# Side-chain substitutions in a minibinder for a DUF2513 domain-containing protein

The target is a DUF2513 domain-containing protein from Coriobacteriia.

Target sequence: MTRDYDTMRTVLAIVAANDGPTSYGDFISVRDEAALKRELARLEADGLIESTIEFQDGSGICLGGEISGLTPEGREFFRLIENDRVWALVSRTLDSAGIDVSYPLLKEVSEEIVKRYVIGFIPDM

Starting binder sequence: MSSEEKFIIEMAEELSEELKKYSKSGDPDGLRKVFVQMLAMFAFVQNTELGELLKERIKYFYKIINQ

This is the structural model for those sequences.
């Protein structure tokens, strides 16, 4: 299943906004629960969030746990994409291209788009 | 043709040349960098005729790097 970029960003945004741990219930606004669970697992595997949230095999019921916060890498990435205009460019680009990219490539694309959007003439040096 | 469109076409041609170079030499870091540049350029020309051409190249390049 291709990454759901809007769900991914919504998870990062919710975690970033909390001054403490984030519980599974804090994601009630995310309507596609299957996408939420996939993106939570992907964000943890990519090293962007610190999570102990677990789900029961089969039923998918949340067994508890929490997200303690964004990792340093996760906070760095969220700073790139937290601007709504930047995020629209990044997400539309990947959706329009119809490709699925790994997190390292996603970060590099986001960095390049930010350079071009915010400053326009960032030297490659 | 506007100067903006001419600039974008020239960049796309240069990226195509770099793609050929890195594919021939077997430089995966170079290929990745070209791919990133194509996606970043596509971000700003979506819904244009040039954007459709870039999308076709992006799909082609994606296929190559996933072989």
């Amino acid at each position: 299943m291709t990454r759901d970029y809007d769900t991914m960003r919504t998870v990062l945004a919710i975690v970033a906004a909390n001054d403490g741990p984030t519980s599974y219930g804090d994601f009630i606004s995310v309507r596609d629960e299957a996408a939420l669970k996939r993106e939570l697992a992907r964000l943890e595997a990519d090293g962007l969030i610190e999570s102990t949230i677990e789900f029961q095999d089969g039923s998918g019921i949340c067994l508890g746990g929490e997200i303690s916060g964004l990792t340093p890498e996760g906070r760095e990435f969220f700073r790139l994409i937290e601007n709504d205009r930047v995020w629209a460019l990044v997400s539309r680009t990947l959706d329009s291209a119809g490709i699925d990219v790994s997190y390292p490539l996603l970060k590099e694309v986001s960095e390049e788009i930010v350079k071009r959007y915010v400053i326009g003439f960032i030297p490659d040096m | 043709m506007s100067s903006e469109e001419k600039f974008i076409i020239e960049m796309a041609e240069e990226l195509s040349e770099e793609l050929k170079k890195y594919s021939k030499s077997g430089d995966p870091d170079g290929l990745r960098k070209v791919f990133v540049q194509m996606l970043a350029m596509f971000a700003f020309v979506q819904n244009t005729e040039l954007g459709e051409l870039l999308k076709e190249r992006i799909k082609y390049f994606y296929k190559i790097i996933n072989q």

None of these binders has been made or assayed, and all structures and binding effects are computed.

## The face of binder helix 2

The first candidate carries A40N, and its predicted interface is likely worse than that of the baseline, the starting design. Ala40 in binder helix 2 rests against target Glu112 and Arg116. Asn40 keeps these contacts and adds a hydrogen bond to Arg116, but binder Gln37 loses its hydrogen bonds to both residues. The new polar group may compete for these partners without repaying the cost of shedding water.

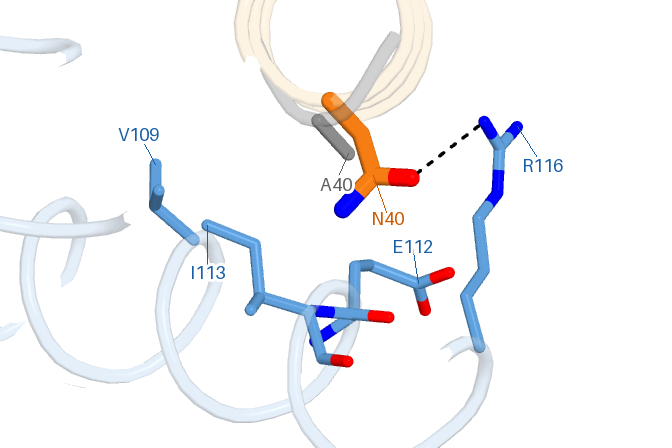
A40N beside target Val109, Glu112, Ile113 and Arg116, with the old side chain gray, the new one orange and target residues blue. Here and below, any dashes link polar atoms that lie close in one sampled model; the text counts only contacts that most of the models share.

Between the baseline and a candidate with V36I, A43L and F44T, the predicted better binder is the baseline, by a wide margin. In the baseline, binder Val36 meets target Glu108, Val109 and Glu112, Ala43 meets Thr93 and Ile113, and Phe44 lies against Leu89, Ile113, Arg116 and Tyr117. The variant cannot be placed reliably. Crowding at 36 or 43 and lost hydrophobic surface at 44 are all plausible causes.

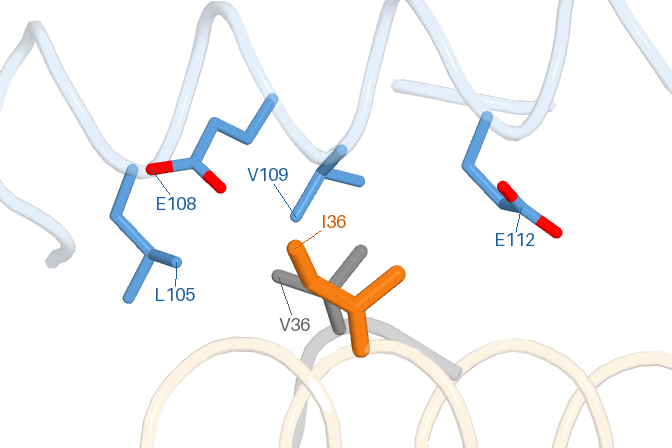
V36I with target Leu105, Glu108, Val109 and Glu112.

L39K is predicted to compromise affinity severely. Binder Leu39 sits against target Ile99 and Val109, and with lysine there is no dependable bound model. These nonpolar side chains offer nothing to offset a buried charge, which probably explains the loss.

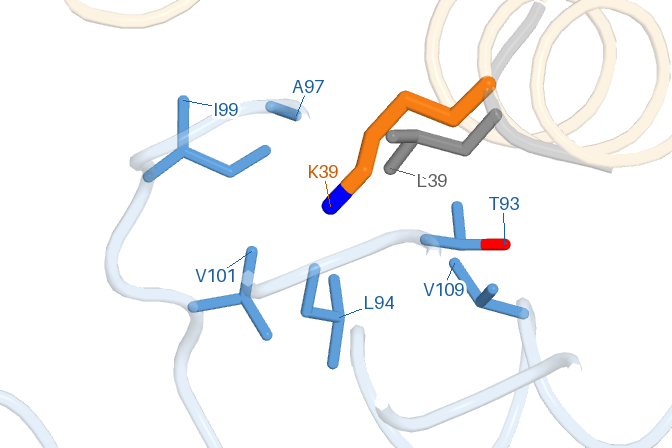
L39K, laid onto the earlier design's pose, with target Thr93, Leu94, Ala97, Ile99, Val101 and Val109.

V36F with Q37N is likely a setback for predicted binding. Binder Val36 fits against the target helix around Val109, while Gln37 hydrogen-bonds to target Glu112 and Arg116. The variant's placement is uncertain, though the ring may be too bulky or the shorter amide unable to reach.

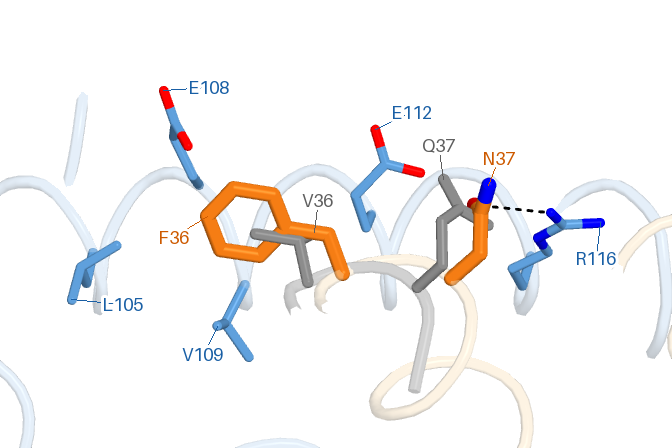
V36F and Q37N with target Leu105, Glu108, Val109, Glu112 and Arg116.

For A43R, K55L and I58K together, predicted binding is greatly weakened. The substitutions put a long, charged side chain where binder Ala43 meets target Thr93 and Ile113, and alter helix 3 residues that only graze the target around Ala97. No reliable complex emerges. Arg43 is a reasonable suspect, but it is not isolated.

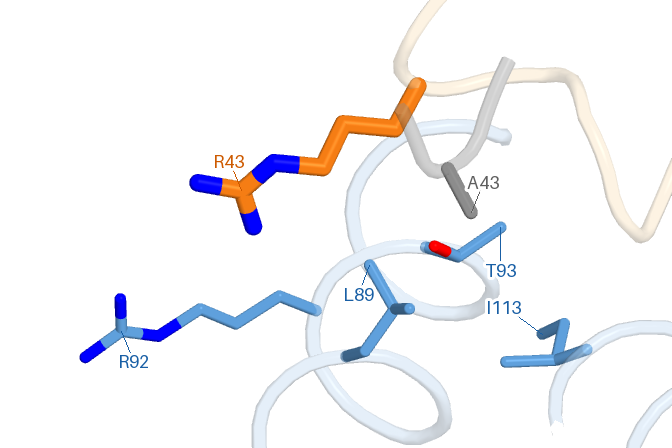
A43R with target Leu89, Arg92, Thr93 and Ile113.

With L39A and A40M, the predicted interface is likely equal to that of the baseline. Binder Ala39 keeps target Val109 but loses Ile99, whereas Met40 adds Ile113 to the existing contacts with Glu112 and Arg116. Binder Phe35 and Ile58 also pick up target Val101 and Ile99, respectively. Hydrophobic contact gained nearby may offset that lost at 39. The starting design remains the baseline.

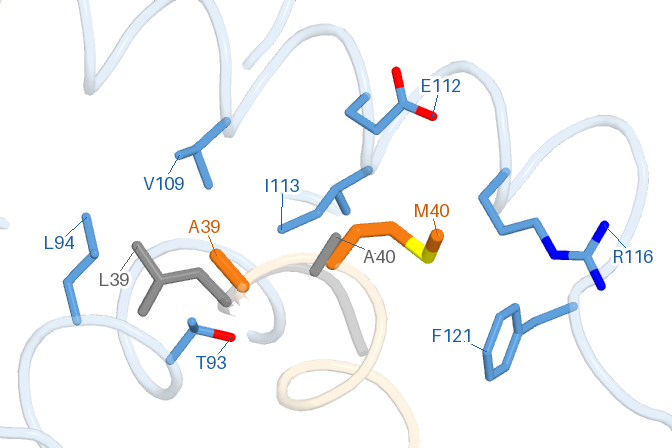
A40M and L39A with target Thr93, Leu94, Val109, Glu112, Ile113, Arg116 and Phe121.

## The hydrophobic center and its borders

Of the baseline and the candidate with F44M and K59Q, the variant is the predicted better binder. Binder Met44 exchanges the phenylalanine's contacts with target Leu89, Ile113, Arg116 and Tyr117 for Phe121 and Ile122. In helix 3, Gln59 hydrogen-bonds to the backbone of target Ala97, which Lys59 only brushed. The flexible nonpolar chain, the new bond or both could help. Binder Gln37 again loses its hydrogen bonds, so they appear dispensable. Both substitutions enter the baseline.

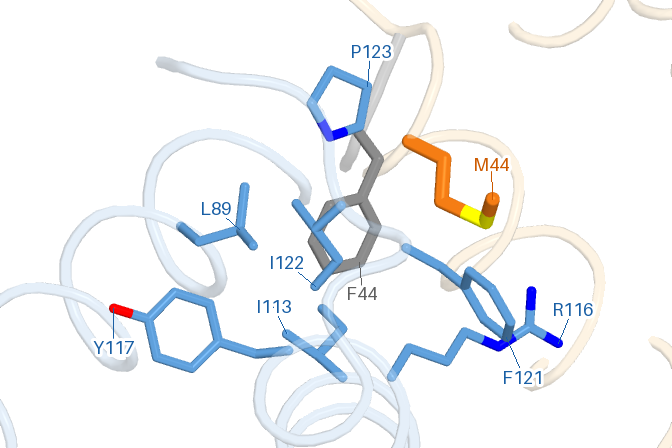
F44M with target Leu89, Ile113, Arg116, Tyr117, Phe121, Ile122 and Pro123.

R32S with L39Y is expected to cut affinity sharply. Serine cannot supply the salt bridge from binder Arg32 to target Glu108, and tyrosine brings a hydroxyl to where Leu39 contacts target Leu94, Ile99 and Val109. Either could be costly, and the bound arrangement is too uncertain to distinguish them.

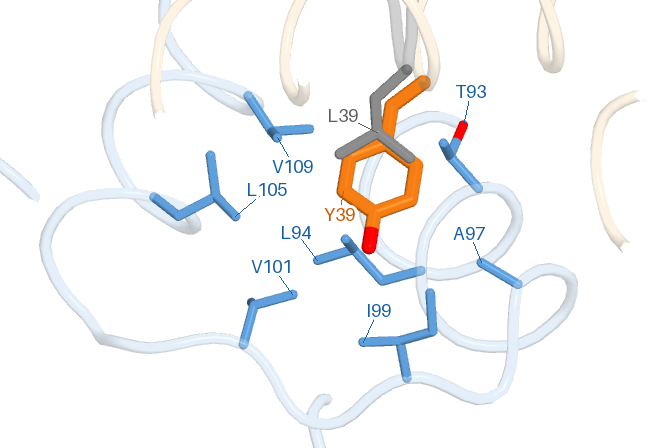
L39Y with target Thr93, Leu94, Ala97, Ile99, Val101, Leu105 and Val109.

The combination of M11E, Q37K and L39F is likely a large improvement in predicted binding. Met11 in binder helix 1 has no consistent target contact, but Glu11 forms a salt bridge with target Arg116. Phe39 retains the leucine's partners and extends to target Thr93 and Ile113, suggesting that a larger, wholly nonpolar side chain fills this site well. Lys37, like the glutamine before it, makes only marginal contact. All three substitutions are carried forward, and their contributions cannot be separated.

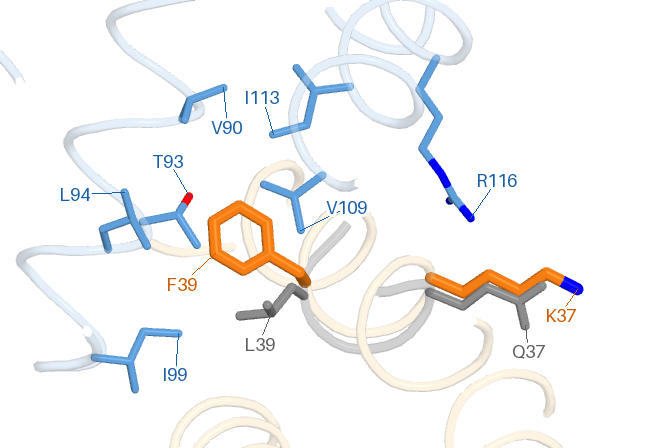
L39F and Q37K with target Val90, Thr93, Leu94, Ile99, Val109, Ile113 and Arg116.

For M41F, F42N and Y62F, predicted binding falls far below the baseline. Binder residue 41 still only skims target Arg116, and Asn42 still meets Thr93, though with a smaller, polar side chain. Phe62 keeps target Ile99 but loses Asp100, including the hydrogen bond that tyrosine makes to its backbone. That bond is the clearest loss, although the other substitutions may contribute.

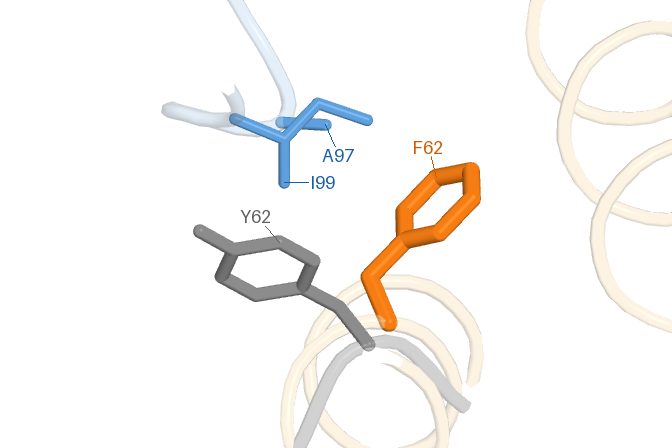
Y62F with target Ala97 and Ile99, the old binder laid onto the new pose.

## The surroundings of target Arg116

With S3K and M44F, the predicted interface is likely much worse than that of the baseline. Binder residue 3 has no steady contact in either form. The restored Phe44 touches target Leu89, Arg116 and Tyr117 as well as the methionine's partner Phe121, while binder Phe35 loses target Val101. More contact at 44 thus need not help. The rigid ring may shift how the helix sits, consistent with the earlier result for methionine, although neither comparison isolates this position.

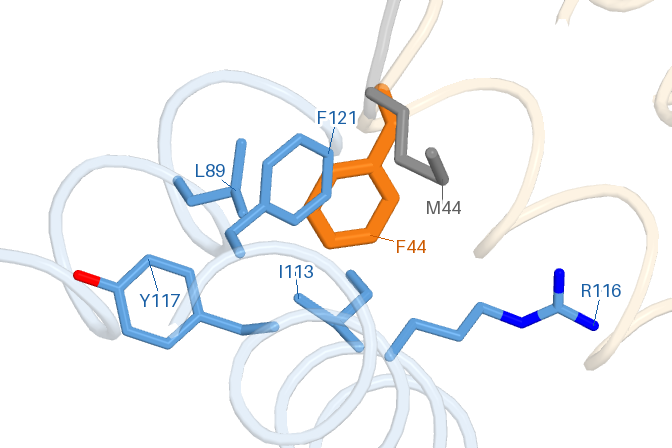
M44F with target Leu89, Ile113, Arg116, Tyr117 and Phe121.

Between the baseline and the candidate with E11D and K37R, the baseline is predicted to bind far better. Binder Asp11 preserves the salt bridge to target Arg116, but Arg37 brings its positive charge close to that same arginine, which Lys37 scarcely reaches. Repulsion is a plausible cause, and binder Phe35 again loses target Val101. Even substitutions that conserve charge can change where it sits.

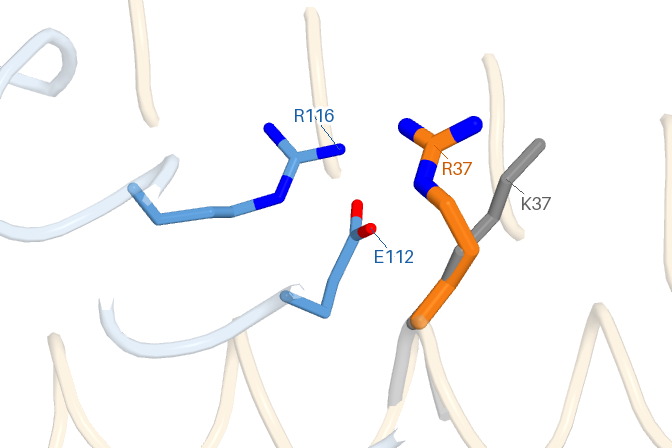
K37R with target Glu112 and Arg116.

E11A, A40T and Y62F together are predicted to reduce affinity. Binder Ala11 gives up the salt bridge to target Arg116, while Thr40 keeps the alanine's contacts. Phe62 spreads over target Ile99, Asp100, Val101 and Leu105 but cannot hydrogen-bond to the Asp100 backbone. The added nonpolar contact apparently fails to make up for the lost polar interactions.

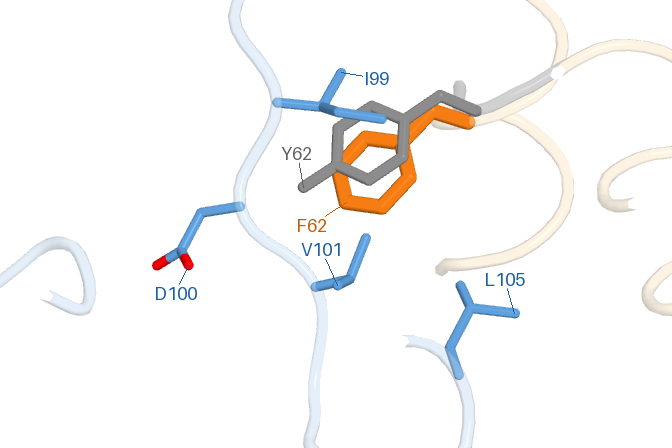
Y62F with target Ile99, Asp100, Val101 and Leu105.

M41V is likely an improvement in predicted binding. Both methionine and valine at this binder position lie at the fringe of target Arg116, so direct contacts do not explain the gain. Binder Gln46 acquires a hydrogen bond to the backbone of target Thr93, which may reflect a small adjustment in fit. Val41 joins the baseline.

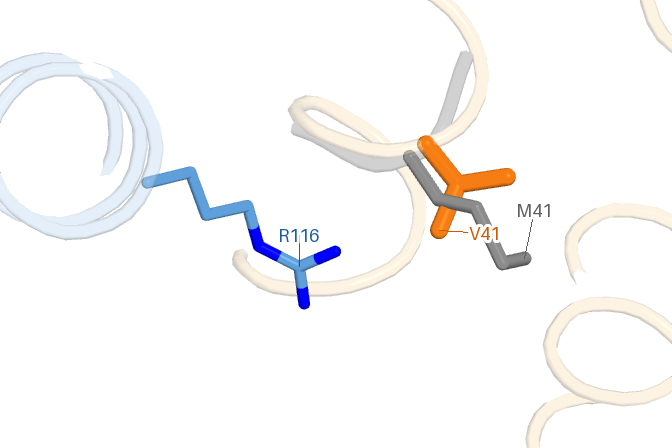
M41V with target Arg116.

## The acidic patch and the target loop

For V36E with Q59E, predicted binding is much weaker than the baseline's. Binder Val36 lies among target Glu108, Val109 and Glu112, where another carboxylate would probably be repelled. A charged Glu59 would also lack the amide hydrogens that glutamine can donate to the backbone of target Ala97. Both explanations are inferences, since the variant has no trustworthy bound model.

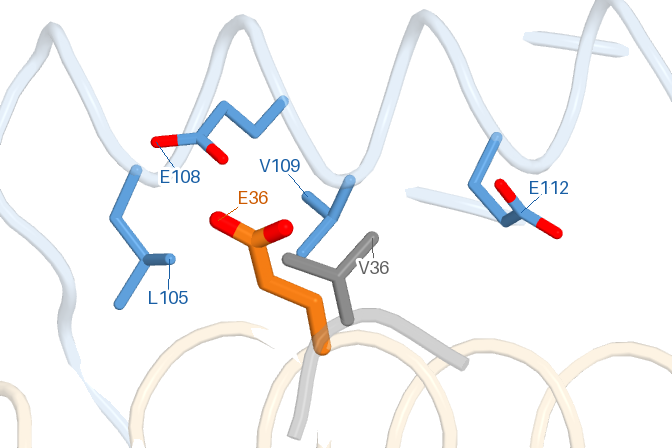
V36E, laid onto the earlier design's pose, with target Leu105, Glu108, Val109 and Glu112.

With E13N and Y62H, the predicted interface is likely better than that of the baseline. Binder residue 13 makes no steady contact before or after. His62, unlike phenylalanine, retains the hydrogen bond to the backbone of target Asp100, and it still rests on Ile99. Elsewhere, binder Ala40 leaves target Glu112 and gains a backbone hydrogen bond to Tyr117, Met44 meets Tyr117, and Gln46 bonds to Ser96. The smaller ring may permit this resettling, though Asn13 could contribute. Both substitutions are kept.

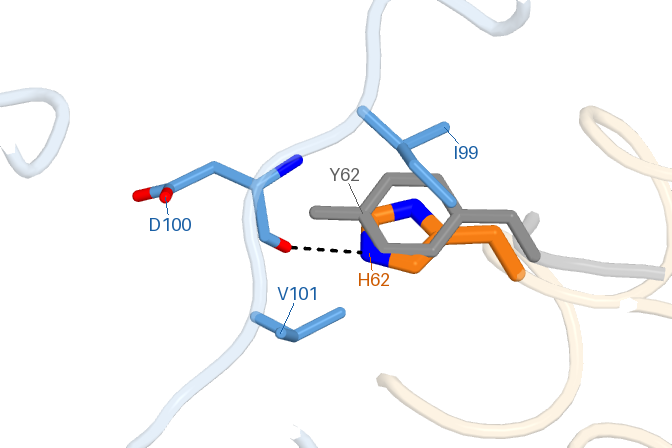
Y62H with target Ile99, Asp100 and Val101.

## The complete interface

The best design overall carries M11E, E13N, Q37K, L39F, M41V, F44M, K59Q and Y62H. It is predicted to bind far better than the starting design, and its interface is modelled with confidence.

Final binder sequence: MSSEEKFIIEEANELSEELKKYSKSGDPDGLRKVFVKMFAVFAMVQNTELGELLKERIQYFHKIINQ

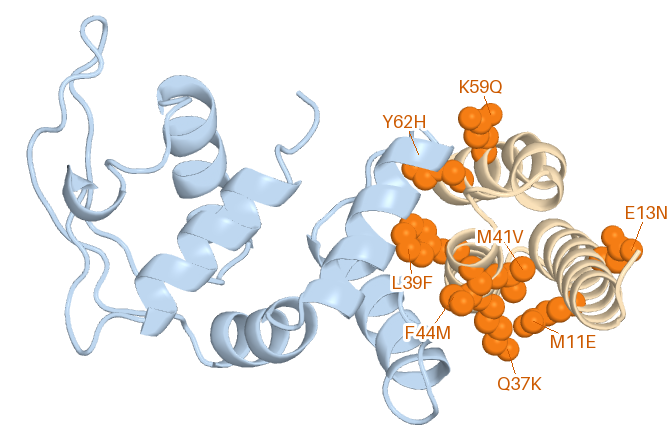
The whole final complex, with the target pale blue, the binder pale orange and side chains that differ from the start as orange spheres.

The predictions favor a nonpolar face on binder helix 2. Phe39 occupies its center, against target Val90, Thr93, Leu94, Ile99, Val109 and Ile113, with binder Phe35 and Phe42 on either side. Compact residues appear to suit binder positions 36, 40, 41 and 43, although methionine at 40 is tolerated alongside Ala39. Flexible methionine seems preferable to phenylalanine at 44.

Around this face, the models favor complementary charges, with binder Glu11 opposite target Arg116 and binder Arg32 opposite target Glu108. They also favor hydrogen bonds from binder Gln46 to target Thr93 and Ser96, and from binder Lys55, Gln59 and His62 to the target backbone at Ser96, Ala97 and Asp100, respectively.

The predictions argue most directly against lysine at binder position 39 and asparagine at 40. Combined substitutions also suggest avoiding an acid at 36, arginine at 37, bulky residues at 36 or 43, and a ring at 62 that cannot donate a hydrogen bond.